# Substitutions in a minibinder against a HAD family hydrolase

A helical methionine, with phenylalanines around it and basic residues nearby, marked the binding site on this HAD family hydrolase. The starting minibinder, 79 residues long, covered the site with helices and two short strands. All structures and binding effects described here were computed, not measured, and may be mistaken.

Target sequence: MIFDRFFPDMYVRSVYELPIDELKKRSIKVLVFDIDNTLAPFDVAKPDDDIVELLKFLKKQGFKLSILSNNNKERIEIFNENLGTLAVYKAGKPGIKKLRAVMKRFDALPEETAMIGDQAFTDVWCGNRAGALSILTSPICKRDQLITKVKRGMERFVMGFYFRREGIKPFKIN

Starting binder: SRRARRRRLLRAEGRVNFPGLGELSAEEFAAFLADLDEAERESPALRPAIRAFKGNPDPSSPEGVRLFQELLRQVLDAL

Each mutant was compared with the template, meaning the best design up to that point. Substitutions always refer to the binder.

## E28K and E42K

E28K with E42K probably made no real difference to predicted affinity. In helix 2, E28 had only grazed target G160, and K28 found no steady partner. K42 lay against target L146 as the glutamate had, suggesting that this contact tolerated either charge. The template was retained.

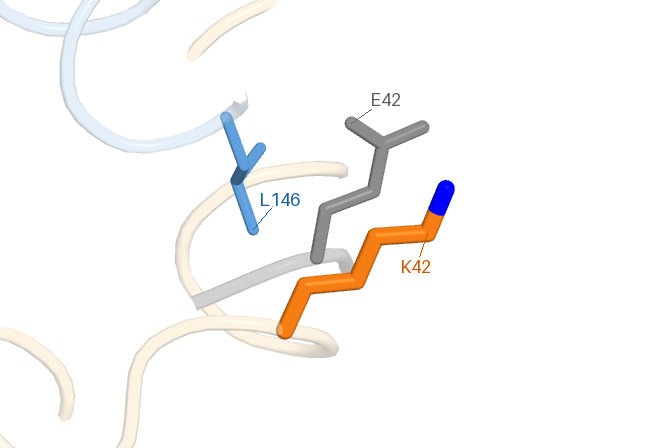
E42K beside target L146, with the old side chain gray, the new one orange and target residues blue. Here and below, any dashes link polar atoms that lie close in one sampled model; only those that persist from model to model count as bonds in the text.

## L24V and A78S

When L24V and A78S were introduced, predicted binding improved greatly. In strand 2, the shorter valine kept leucine's contacts with target F157 and F161 but no longer reached G160. Position 78, in helix 4, barely met target I147 either way, while binder L79 gained target P94 and T122. The binder may have seated better, though neither substitution could be credited alone. This mutant became the template.

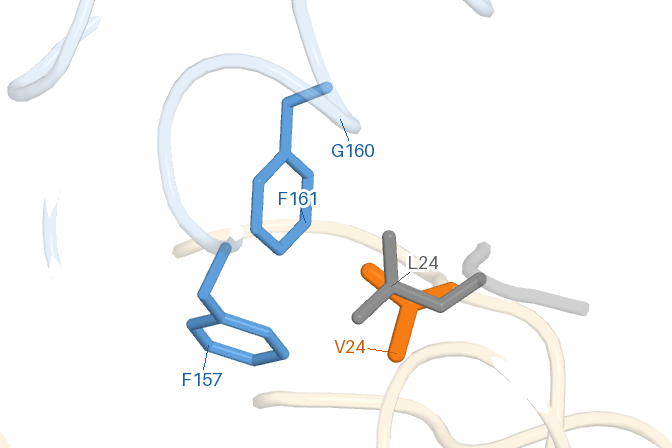
L24V with target F157, G160 and F161.

## G22I and V75M

The binder with G22I and V75M was expected to bind far less avidly than the template. I22, in strand 2, added packing against target F3 and F161, but M75, in helix 4, kept only M154 and lost F121. The pose shifted, taking binder F18 and V24 off target F157 and binder L21 off F3. New contacts with target K149 and F6 apparently did not compensate, and the mutant was discarded.

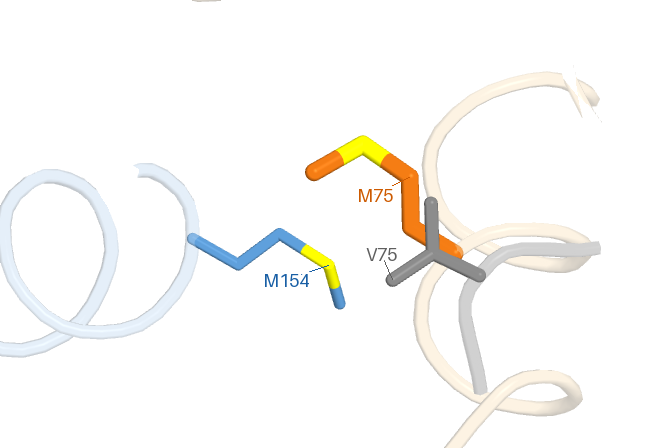
V75M with target M154, the old binder superposed on the new pose.

## V24N and E42Q

The predicted outcome of V24N with E42Q was a loss in target engagement. Q42 still rested on target L146, but N24 gave up valine's hold on F157 and F161, and the pose moved. A polar amide was probably a poor partner for those aromatic rings. The template stayed.

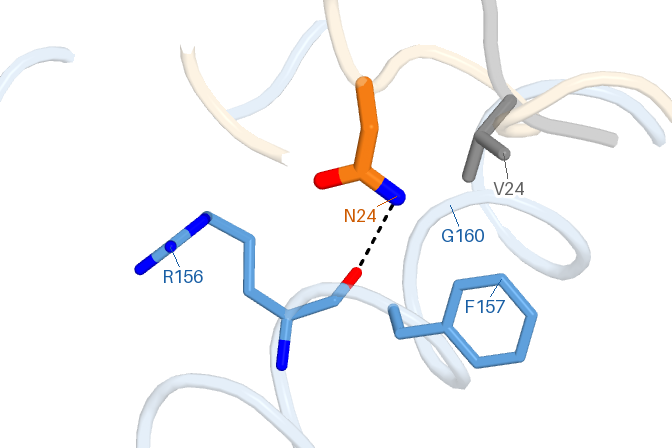
V24N near target R156, F157 and G160, the old binder superposed on the new pose.

## L46Q and L72F

Edited by L46Q and L72F, the binder was predicted to bind much more strongly. Q46, in helix 3, preserved the contact with target V150. F72, in helix 4, kept target F3 and M154 and exchanged F121 for F6, plausibly suiting this aromatic cluster. Binder E38, A39 and E42 also came against target K149. Both substitutions were carried forward, their separate contributions unresolved.

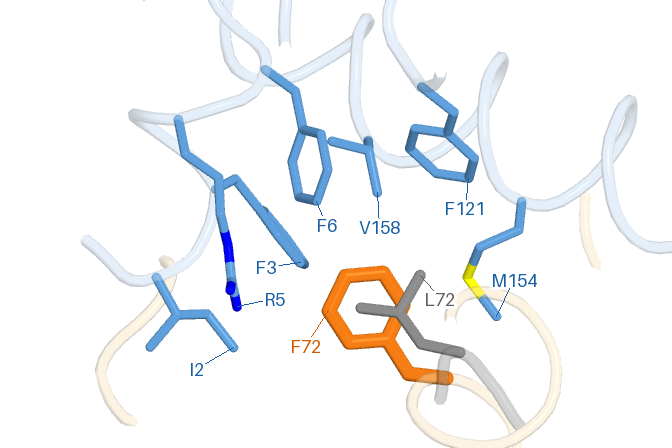
L72F among target residues including F3, F6, F121 and M154.

## F18I and S43Q

For F18I with S43Q, computed affinity was far lower than the template's. The loop residue S43 had touched target V150, whereas glutamine packed along T148, K149 and V150 and hydrogen-bonded to all three, the latter two through their backbone. In strand 1, I18 nearly lost the phenylalanine's contact with target F157. Either that loss or a cost of accommodating glutamine may have outweighed the new bonds. Neither was kept.

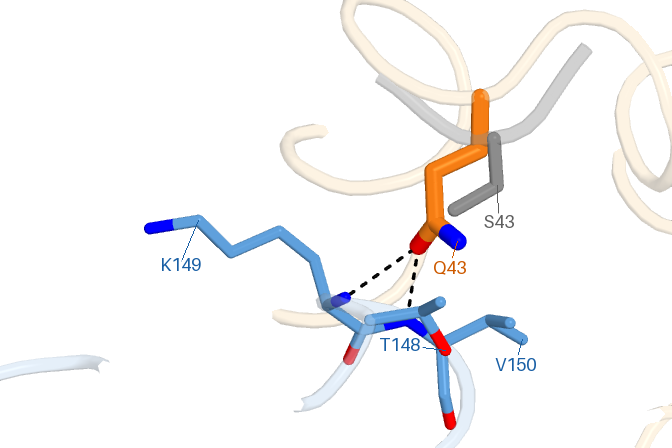
S43Q with target T148, K149 and V150.

## E28P and E38D

The modelled effect of E28P with E38D was a probable loss in affinity. In the template, these helix 2 glutamates formed salt bridges with target R164 and K149, respectively. Proline carried no charge and could disturb the helix, while the shorter aspartate scarcely reached K149. Both bridges disappeared, a plausible cause of the decline, and the template was unchanged.

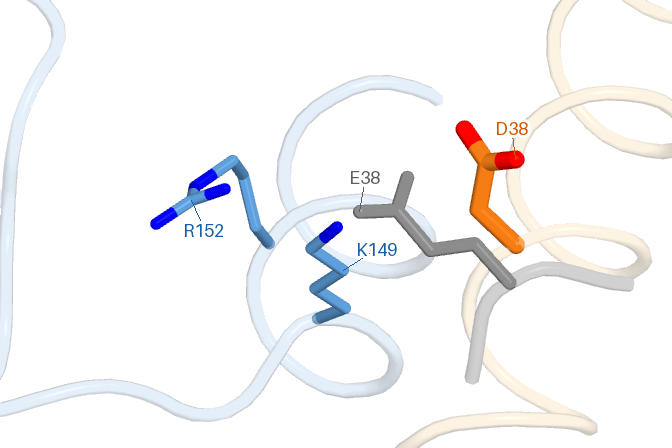
E38D with target K149 and R152.

## F29V and D35K

With F29V and D35K introduced into helix 2, predicted binding declined sharply. F29 had only brushed target F157, but D35 had rested on G153 and formed a salt bridge with R156. A lysine facing that arginine may have been repelled, although no reliable pose emerged to confirm this. The pair was dropped.

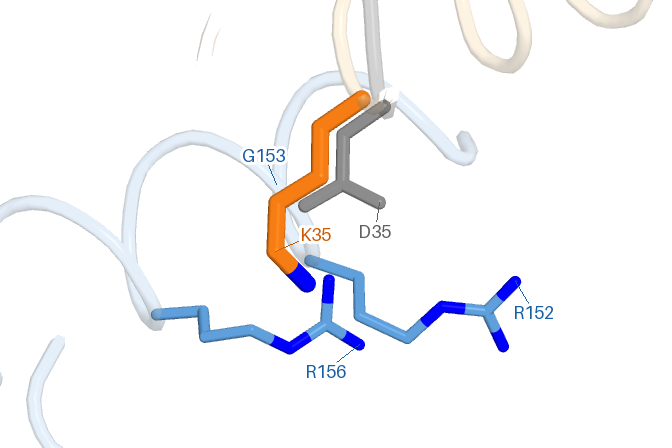
D35K near target R152, G153 and R156, the mutant superposed on the earlier pose.

## F68I and L71Y

The binder carrying F68I and L71Y was expected to bind much less avidly. In helix 4, F68 had contacted target F3, M154 and F157, and L71 had also met M154. The mutant could not be placed with confidence. Shrinking one side chain and enlarging its neighbor may have spoiled the fit around the methionine, and the template stood.

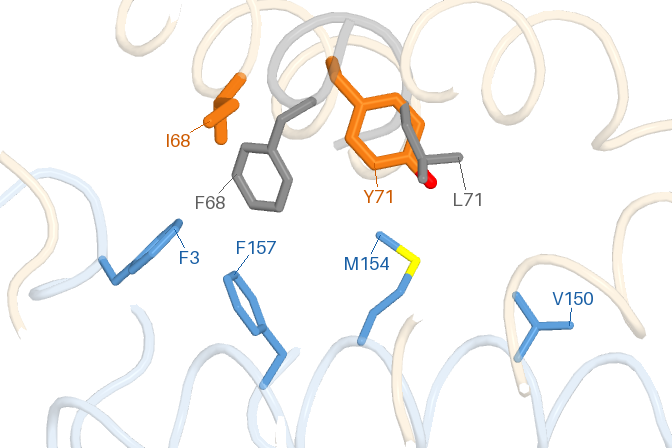
F68I and L71Y with target F3, V150, M154 and F157.

## G20W and R41E

The computed outcome of G20W with R41E was improved engagement. Neither position 20, in a loop, nor position 41, in helix 2, touched the target steadily before or after. Binder F18 even lost target F157, and binder E38 lost its salt bridge with K149, so the contacts did not explain the gain. This mutant became the template.

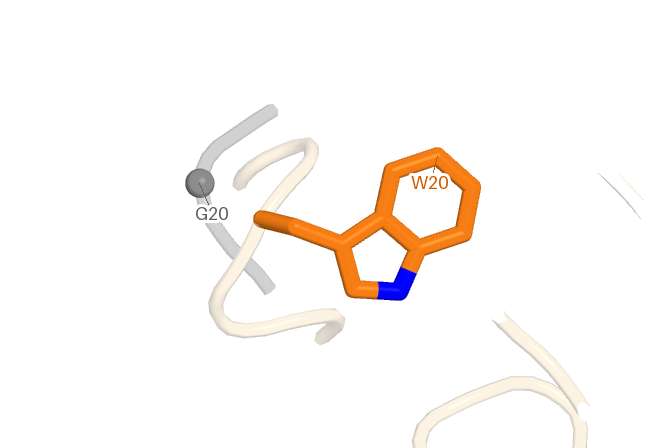
G20W, with no target residue close enough to be drawn.

## F32M and L79I

After F32M and L79I, the binder was predicted to bind far less strongly. F32, in helix 2, had covered target G153, M154 and F157, while the terminal L79 had nestled among P94, F121, W125 and K151. No dependable pose was obtained. Both replacements were hydrophobic, suggesting that shape mattered at one or both positions. Neither was adopted.

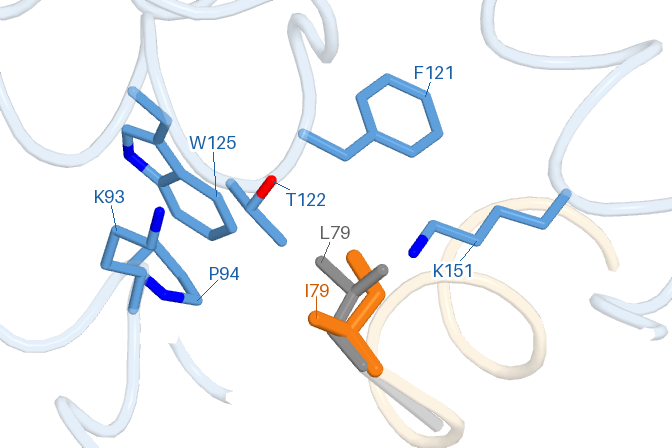
L79I among target residues including P94, F121, W125 and K151.

## V24I and L71W

For V24I with L71W, predicted affinity was much lower. V24 had lain against target F157 and F161, and L71 against M154, but the mutant's placement was uncertain. Because the similarly sized leucine had fitted at position 24, the bulky tryptophan was the likelier cause, though this was not isolated. The template remained.

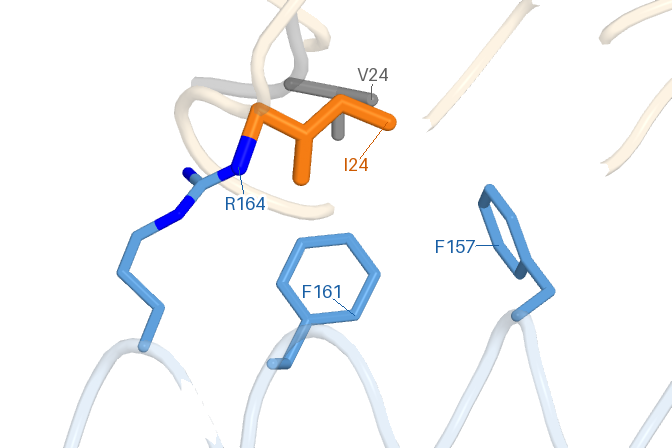
V24I with target F157, F161 and R164.

## R15W and L21W

R15W with L21W probably left computed affinity about the same. In strand 1, W15 removed a positive charge near target R164 and packed against I2. In strand 2, W21 reached target F157 but surrendered leucine's contacts with F3 and F161. Gains and losses may have cancelled, and the template was kept.

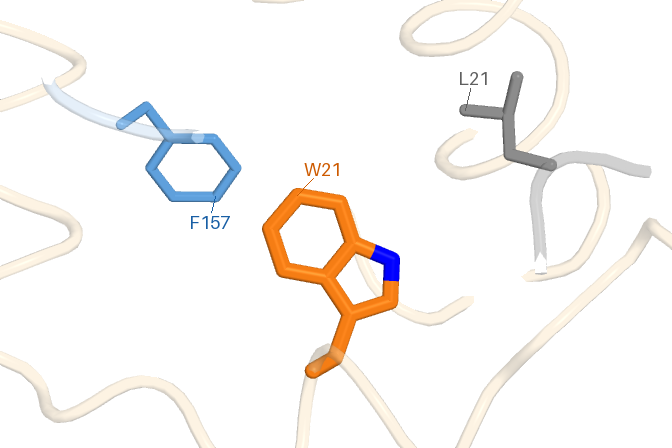
L21W with target F157, the old binder superposed on the new pose.

## F32I and A39I

When F32I and A39I were introduced into helix 2, predicted binding fell steeply, leaving no trustworthy pose. Isoleucine lacked the flat ring that had spanned target G153, M154 and F157. At position 39, it may have crowded target K149 and V150, where alanine had fitted. The mutant was set aside.

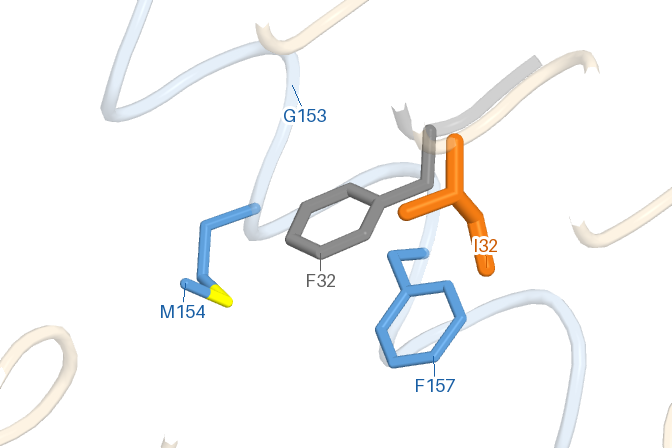
F32I with target G153, M154 and F157, the mutant superposed on the earlier pose.

## E23K and F72Y

The binder with E23K and F72Y was expected to bind about as avidly as the template. In strand 2, K23 barely met target R164, losing the backbone hydrogen bond made by E23. Y72 lost target V158 but kept F3, F6 and M154, suggesting that either aromatic ring could serve there. The template was not replaced.

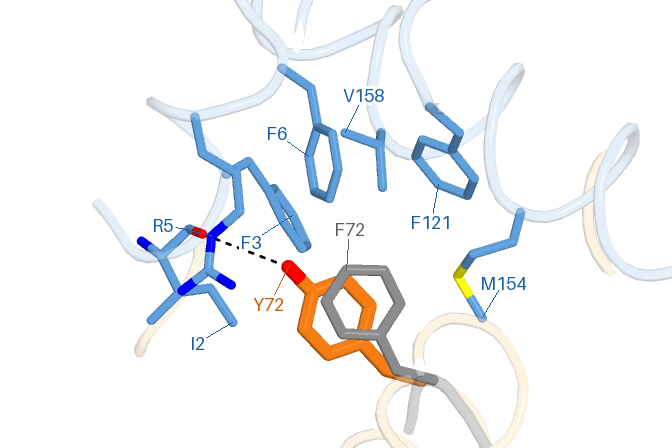
F72Y among target residues including F3, F6, M154 and V158.

## F32M and A39Q

The predicted outcome of F32M with A39Q was a large loss in engagement, without a credible pose. Flexible methionine may have covered target G153, M154 and F157 poorly, and glutamine may have been too large beside K149 and V150. Every mutant lacking F32 fared badly, though each carried a second substitution. This pair was not retained.

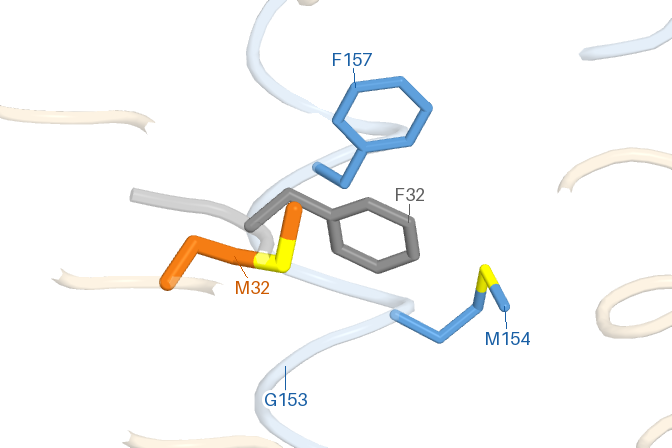
F32M with target G153, M154 and F157, the mutant superposed on the earlier pose.

## The final design and the target's preferences

The best design combined G20W, L24V, R41E, L46Q, L72F and A78S. It was predicted to bind far better than the starting binder, with a confidently modelled interface.

Final binder: SRRARRRRLLRAEGRVNFPWLGEVSAEEFAAFLADLDEAEEESPAQRPAIRAFKGNPDPSSPEGVRLFQELFRQVLDSL

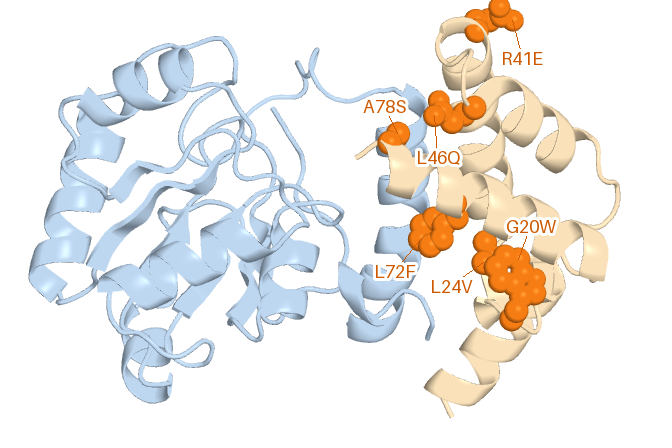
The final complex, with the target pale blue, the binder pale orange and the side chains that differ from the start as orange spheres.

The predictions favored a closely fitted hydrophobic surface around target M154, built from binder F32, F68, L71, V75 and an aromatic ring at position 72. Binder L21 and V24 covered the neighboring phenylalanines, while L76 and L79 extended the interface to target F121 and W125. At the rim, they favored a small residue at position 39 and acidic side chains facing basic ones, with binder E28, D35 and E42 paired to target R164, R156 and K149, although position 42 had earlier tolerated lysine.

Within the limits of paired substitutions, the predictions disfavored replacing F32 or F68, enlarging A39 or L71, putting a polar residue at position 24, and reversing the charge of D35. Added contacts alone did not ensure better predicted binding, and preserving the fit of the hydrophobic center appeared to matter more.